Scientist: A phenylalanine juts from a strand of our target, an anti-sigma regulatory factor (Ser/Thr protein kinase) from Actinomycetospora.

The target sequence is: MTDAVEFARAVHPARADEAARMRHEARDWLAGLELDQDARERVLIAVSEAVENAVEHAYPGDAEGTVELTLWCEADSVNVRVTDHGTWSEGSAPAAPGSHAARGRGFVLMQRSVDSVAIRHTRTGTTVALRQQRGIEAG

The starting 65-residue minibinder is: MIRLRMTREQFEEFERFIDELEARFGPEEAARLLARMEARARPGEDEGEAIIRAMRAWKREVERR

This is the structural model for those sequences.
């Protein structure tokens, strides 16, 4: 049966040194999965960009807040959610695909790296959701 | 970092649980509650098992009200 879900979650202060810690945690978690190496690298690139963007932009000024990293692996996909509760710097907020407001370098890189990127704005914050096929050989 | 292996149904249940904690207490307090659940693992129990057990106990307590 392959309906098991490998899950991980962490909450970090939205600080530059914490961004590096989140990337390290994502790398460690991905290393423990049965996952094509190319897919692993693609996910790590996209997660790194999503985390960096949230840390740098979600809480403008000296505002404090958190970045939540949620990762899970299903039978055919690796999924990541990066969530914040900030208001974002003007002009750097992630937005629906195709909008001018989504011009940040990280968003384009995320879209080129993984199978899909979705961004959801809610009253409580912003979620960047990433999905990538695992790329494991047919068994 | 919380690390779990669970069934698809448990994953969905856990996600709803996290959403409920955050809605009720806010993300910072929810994170502290989850960390406390993780820290209370029994001998021979990993952190994920402790969290699932604590989640079920919390649901039972809420249902008694």
């Amino acid at each position: 049966m392959t309906d098991a879900v490998e899950f991980a979650r962490a909450v970090h202060p939205a600080r530059a040194d914490e961004a590096a810690r989140m990337r390290h945690e994502a790398r460690d978690w991905l290393a423990g999965l049965e996952l094509d190496q190319d897919a692993r690298e693609r996910v790590l690139i996209a997660v790194s960009e999503a985390v960096e963007n949230a840390v740098e932009h979600a809480y403008p000024g000296d505002a404090e807040g958190t970045v939540e990293l949620t990762l899970w692996c299903e039978a055919d996909s690796v999924n990541v959610r990066v969530t914040d509760h900030g208001t974002w710097s003007e002009g750097s907020a992630p937005a629906a695909p195709g909008s001018h407001a989504a011009r940040g370098r990280g968003f384009v890189l995320m879209q080129r790296s993984v199978d899909s990127v979705a961004i959801r704005h809610t009253r409580t914050g912003t979620t960047v959701a990433l999905r990538q096929q695992r790329g494991i050989e047919a068994g | 970092m919380i690390r779990l292996r669970m069934t698809r149904e448990q994953f969905e249940e856990f996600e709803r649980f996290i959403d409920e904690l955050e809605a009720r207490f806010g993300p910072e307090e929810a994170a502290r509650l989850l960390a406390r659940m993780e820290a209370r693992a029994r001998p021979g129990e990993d952190e994920g098992e402790a969290i699932i057990r604590a989640m079920r106990a919390w649901k039972r307590e809420v249902e008694r009200r």

How do they meet?

Colleague: All structures and binding effects here are computed, not measured. The binder's strand pairs with the target's backbone at V5, R9 and that phenylalanine, F7, while two binder helices add side-chain contacts.

Scientist: What does the first round's swap, E to M at position 15, do?

Colleague: The modelled interface improves, making this the incumbent, the design to beat and build on. This first-helix residue trades a salt bridge with target R81 for packing against target T70, suggesting that a flexible nonpolar chain suits the spot.

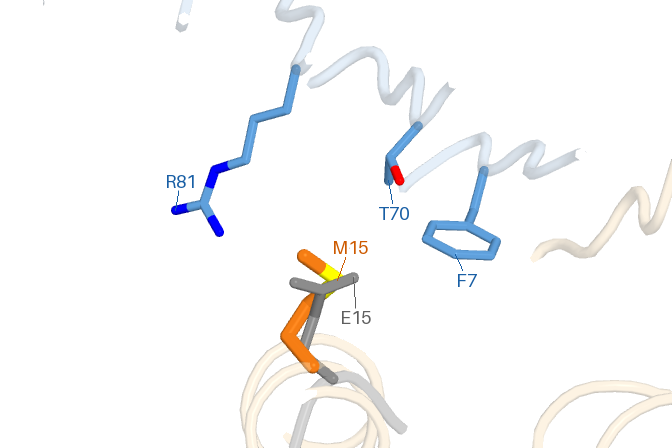
E to M at position 15, with the old side chain gray, the new one orange, and target F7, T70 and R81 blue. These views use one predicted model apiece and draw its polar contacts as dashes; the text counts only contacts that most of the models share.

Scientist: And F to A at position 11 with P to M at position 27?

Colleague: The pair scores far below the incumbent, with no reliable placement on the target. Binder F11 had covered target V5, F7 and W72, and P27, in the second helix, met target H85. Alanine may leave that nonpolar patch bare, but either swap could be responsible.

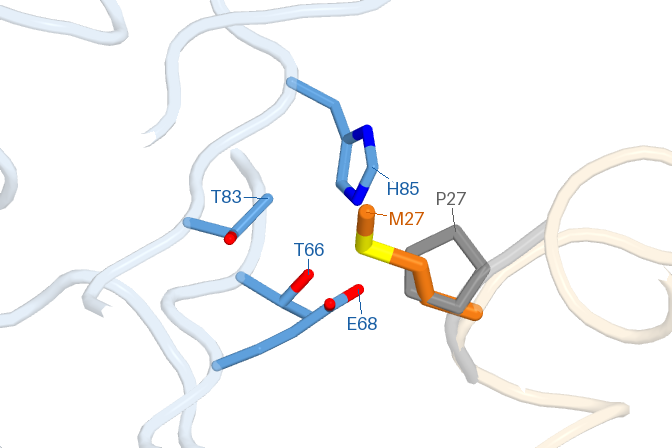
P to M at position 27, with target T66, E68, T83 and H85.

Scientist: What about R to L at position 3, F to W at position 11 and E to N at position 28?

Colleague: The calculation strongly disfavors them and leaves the binding mode uncertain. Binder R3, on the strand, had rested against target W29, while E28 had no consistent partner. Tryptophan might crowd the space F11 filled, though its effect isn't isolated.

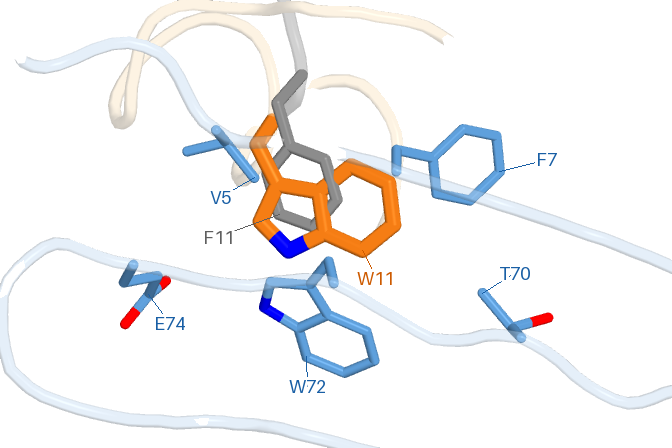
F to W at position 11, with target V5, F7 and W72.

Scientist: T to S at position 7, plus L to K at position 34?

Colleague: Predicted affinity is lower. On the strand, serine keeps threonine's faint contact with target D3 but not V5. In the second helix, leucine grazed target R9, whereas lysine finds no partner, perhaps repelled by the like charge. Binder R5 also leaves target A4.

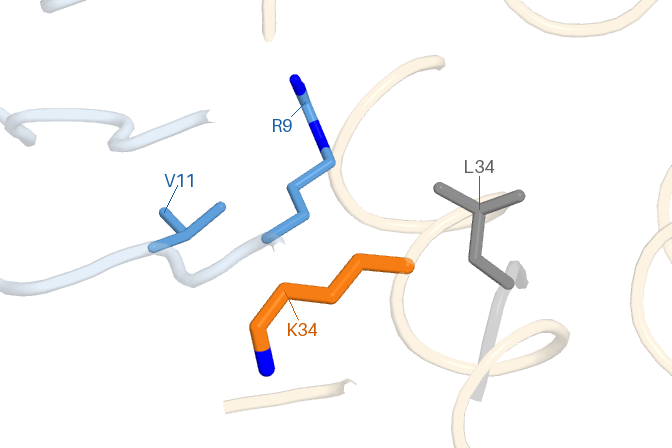
L to K at position 34, with target R9 and V11.

Scientist: How do R to M at position 3 and M to I at position 15 fare?

Colleague: The modelled interaction gets weaker. Binder M3 only brushes target W29, and I15 gives up target T70, merely grazing F7. Arginine may lie better against an aromatic ring, and branched isoleucine may lack methionine's reach.

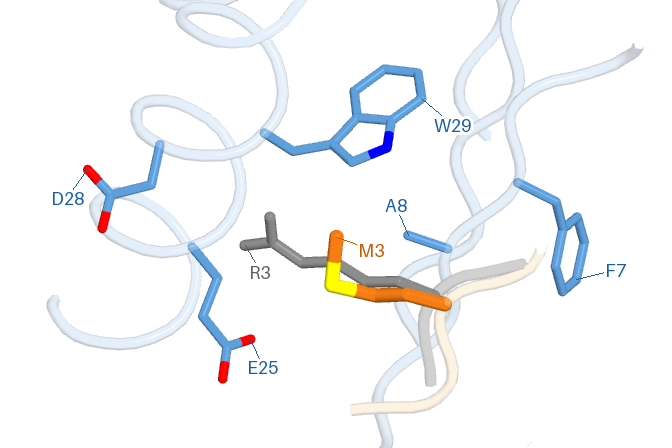
R to M at position 3, with target F7, A8 and W29.

Scientist: Take R to K at position 5, F to Q at position 14 and E to Y at position 28.

Colleague: The modelled interface deteriorates sharply, leaving no trustworthy arrangement. Binder R5 had touched target A4 and formed a salt bridge with E6, while first-helix F14 lay against target F7. Polar glutamine beside that ring is one plausible cause.

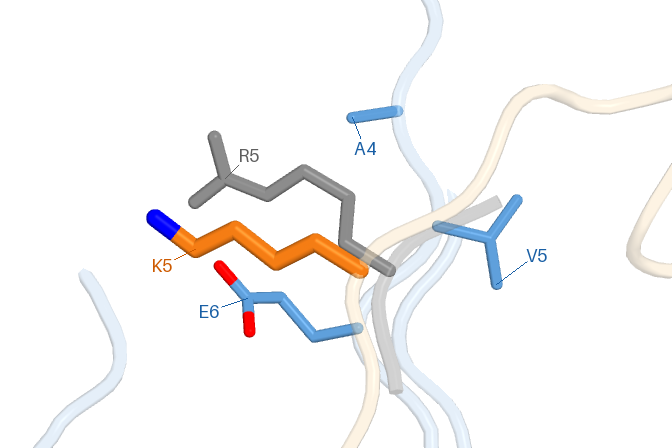
R to K at position 5, with target A4, V5 and E6.

Scientist: What of R to I at position 5, M to S at position 6 and L to K at position 34?

Colleague: Predicted affinity is much lower, and the binder's placement is unresolved. Its M6 had paired with the backbone of target V5. Serine might destabilize that strand, and isoleucine cannot keep the salt bridge to target E6, but the effects are inseparable.

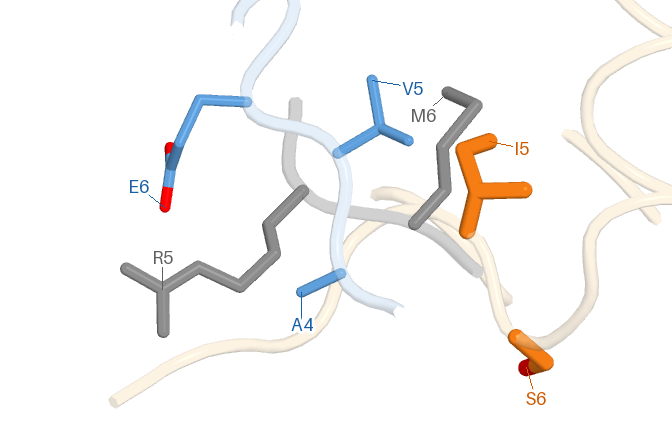
R to I at position 5 and M to S at position 6, with target A4, V5 and E6.

Scientist: And R to L at position 5 with T to V at position 7?

Colleague: They score about level with the incumbent, which stays. Binder L5 touches target E6 without a salt bridge, V7 grazes target D3, and binder I2 and I18 gain contact with target F7. The bridge seems dispensable, or the new packing compensates.

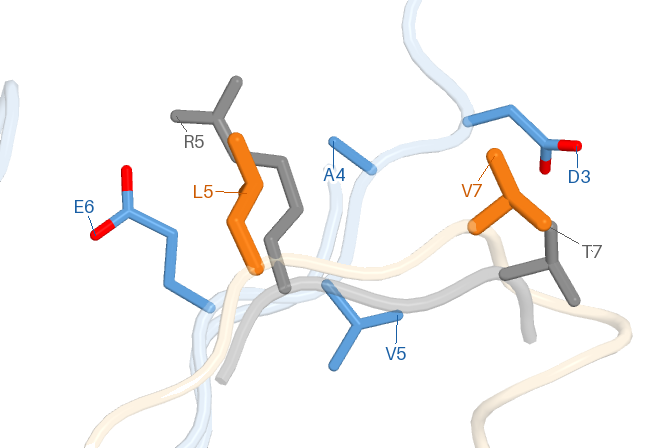
R to L at position 5 and T to V at position 7, with target D3 through E6.

Scientist: M to L at position 6, together with F to H at position 11?

Colleague: The calculation favors this pair, and both carry forward. Binder L6 keeps the backbone bond to target V5 and adds packing on F7. Binder H11 still covers target V5, F7 and W72, as another flat ring might. The extra packing may outweigh a lost salt bridge between binder R8 and target E74.

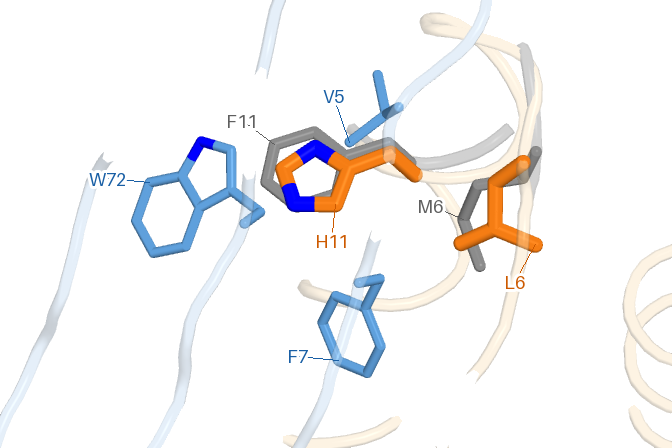
M to L at position 6 and F to H at position 11, with target V5, F7 and W72.

Scientist: What follows from I to L at position 2, F to L at position 14 and A to T at position 30?

Colleague: Predicted affinity is higher, so all three stay. Binder L2 retains the backbone bond to target R9, L14 still meets target F7, and second-helix T30 has no regular partner. These unchanged contacts don't explain the gain.

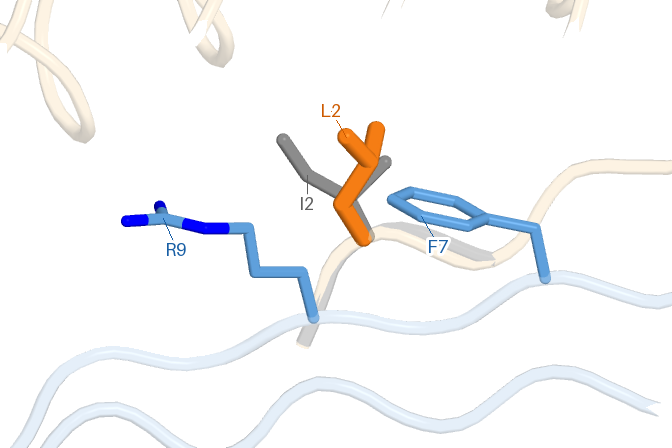
I to L at position 2, with target F7 and R9.

Scientist: A to E at position 35?

Colleague: The modelled interaction is essentially unchanged, and the swap isn't kept. Neither side chain at this second-helix position steadily engages the target.

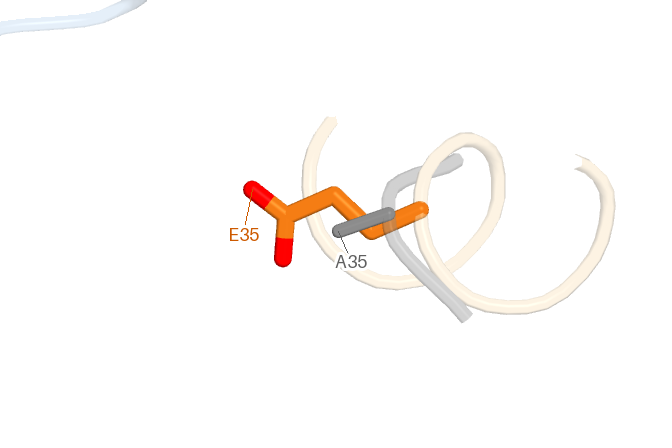
A to E at position 35, with no target residue close enough to draw.

Scientist: How about L to Y at position 4?

Colleague: It scores below the incumbent. Both strand residues bond to the backbone of target F7 and pack against it, so the contacts offer no explanation. Tyrosine's larger, hydroxyl-bearing side chain may fit less comfortably.

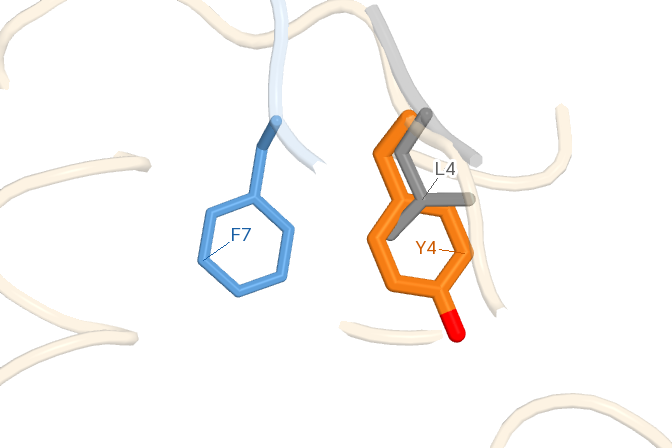
L to Y at position 4, with target F7.

Scientist: And M to W at position 1 with L to W at position 2?

Colleague: The modelled interaction gets much weaker. At the binder's tip, W1 keeps target A8, A10 and E25 and adds R9, L69 and L71, while W2 adds target F7. However, binder P27 and E28 lose target E68 and T66, respectively. The bulky rings may gain local contact by displacing the second helix.

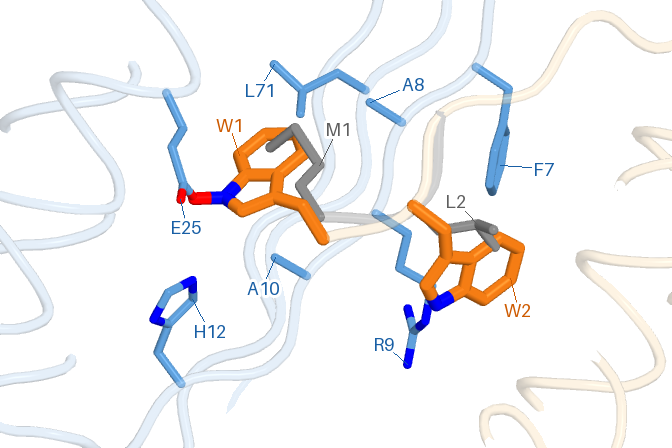
M to W at position 1 and L to W at position 2, with target F7, R9, E25 and L71.

Scientist: R to I at position 3, alongside T to V at position 7?

Colleague: The modelled interface deteriorates. Binder I3 loses target W29 and only skims F7 and A8, V7 keeps threonine's light contacts, and R5 loses target A4. Losing W29 is a likely contributor, since V7 appeared earlier in a neutral round.

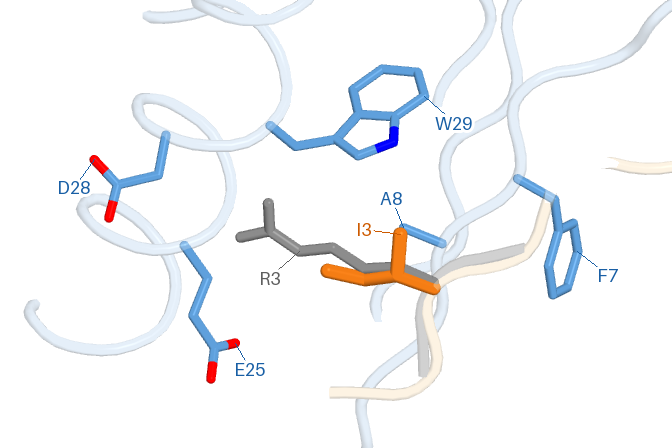
R to I at position 3, with target F7, A8 and W29.

Scientist: What happens with F to Y at position 25 and A to S at position 31?

Colleague: The modelled interaction gets stronger, giving a new incumbent. In the second helix, S31 replaces alanine's packing on target V11 with a hydrogen bond to target R9. The backbone of binder P27 also bonds to that arginine, and L34 settles against it. This network plausibly helps, although first-helix Y25, without a steady target contact, could contribute indirectly.

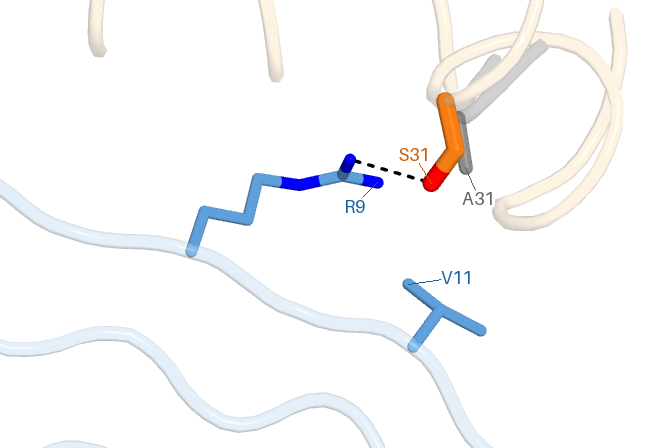
A to S at position 31, with target R9 and V11.

Scientist: Consider R to V at position 3, H to I at position 11 and P to N at position 27.

Colleague: That combination is heavily disfavored by the calculation. Binder V3 exchanges target W29 for E6, I11 loses target V5, and R5 loses its salt bridge. Binder N27 hydrogen-bonds to target T66 and H85 but drops the bond to R9. The new polar contacts apparently cannot offset the losses.

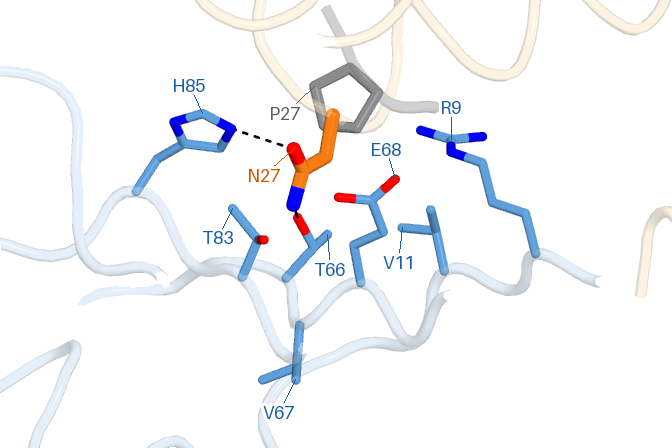
P to N at position 27, with target R9, V11, T66 and H85.

Scientist: L to N at position 2, with R to T at position 5?

Colleague: This scores far below the incumbent. Binder N2 keeps the backbone pairing, T5 replaces the salt bridge to target E6 with a hydrogen bond, and P27 loses its bond to target R9. An earlier round tolerated losing that bridge, so asparagine's poor strand preference may matter.

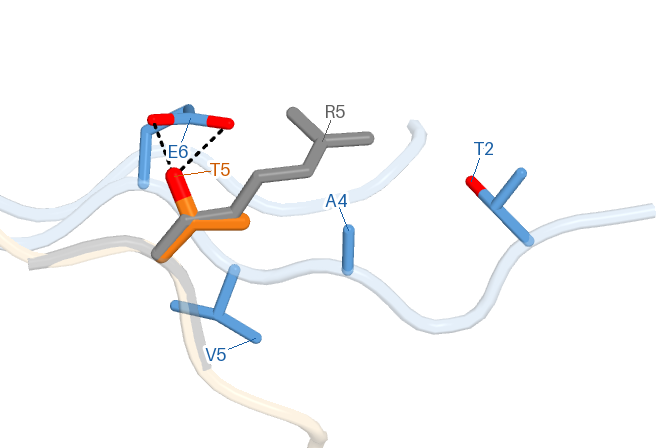
R to T at position 5, with target A4, V5 and E6.

Scientist: And M to A at position 37 with E to L at position 38?

Colleague: The modelled interface improves, and both swaps are retained. Neither second-helix position steadily touches the target before or after, and binder I18 loses contact with target R9. The contacts don't account for the gain, which might arise within the binder's fold.

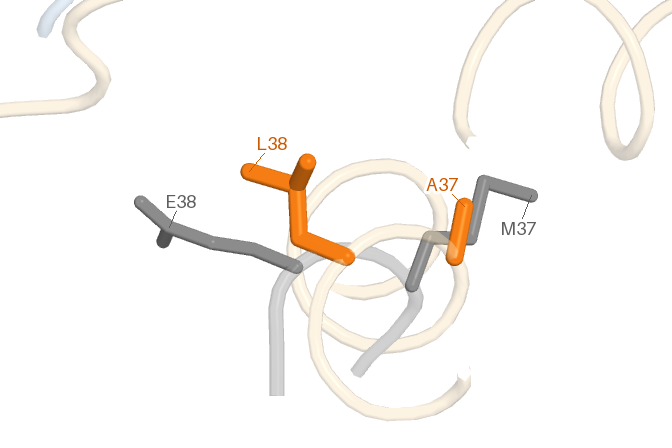
M to A at position 37 and E to L at position 38, with no target residue near enough to draw.

Scientist: What about L to N at position 2, E to K at position 22 and L to M at position 34?

Colleague: Predicted affinity is lower. First-helix K22 forms a salt bridge with target E68, removing a like-charge pairing but sacrificing the bridge to target R9. Binder M34 only grazes that arginine, while N2 keeps its backbone bond. A looser hold on the arginine could be responsible, as could asparagine in the strand.

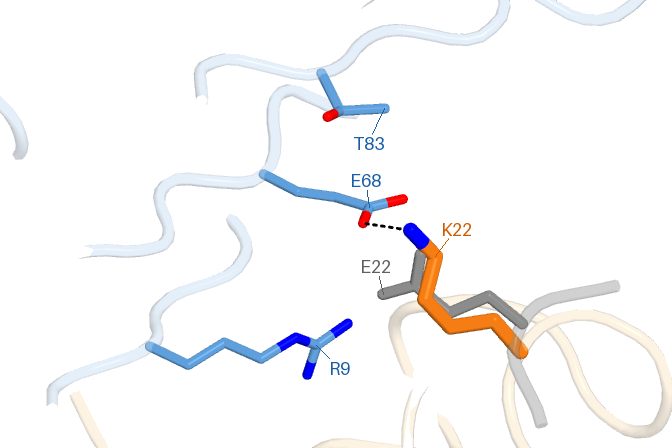
E to K at position 22, with target R9, E68 and T83.

Scientist: Which design comes out best?

Colleague: The incumbent that gained A37 and L38, which also carries L2, L6, H11, L14, M15, Y25, T30 and S31. It scores far above the start, with a confidently predicted interface.

Its sequence is: MLRLRLTREQHEELMRFIDELEARYGPEETSRLLARALARARPGEDEGEAIIRAMRAWKREVERR

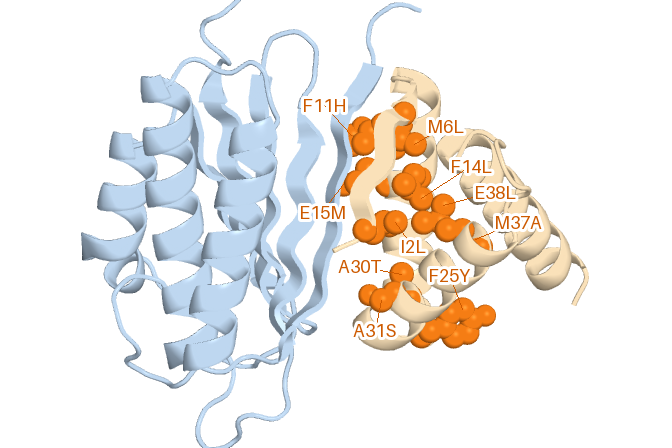
The final complex, with the target pale blue, the binder pale orange and side chains that differ from the start as orange spheres.

Scientist: So what does this target want from a binder?

Colleague: The predictions favor a strand whose positions 2, 4 and 6 pair with the backbone of target R9, F7 and V5. They favor surrounding target F7 with nonpolar side chains from binder L4, L6, L14, M15 and I18, plus a modest ring at position 11. Target R9 suits a mixed setting: an acid at binder position 22, hydrogen bonds from S31 and the P27 backbone, and packing from T30 and L34. Arginine is preferred at binder position 3, against target W29.

The calculations disfavor tyrosine at binder position 4 and paired tryptophans at positions 1 and 2. Asparagine at position 2, lysine at position 34 and replacing R3 also look best avoided, though those swaps always came with others.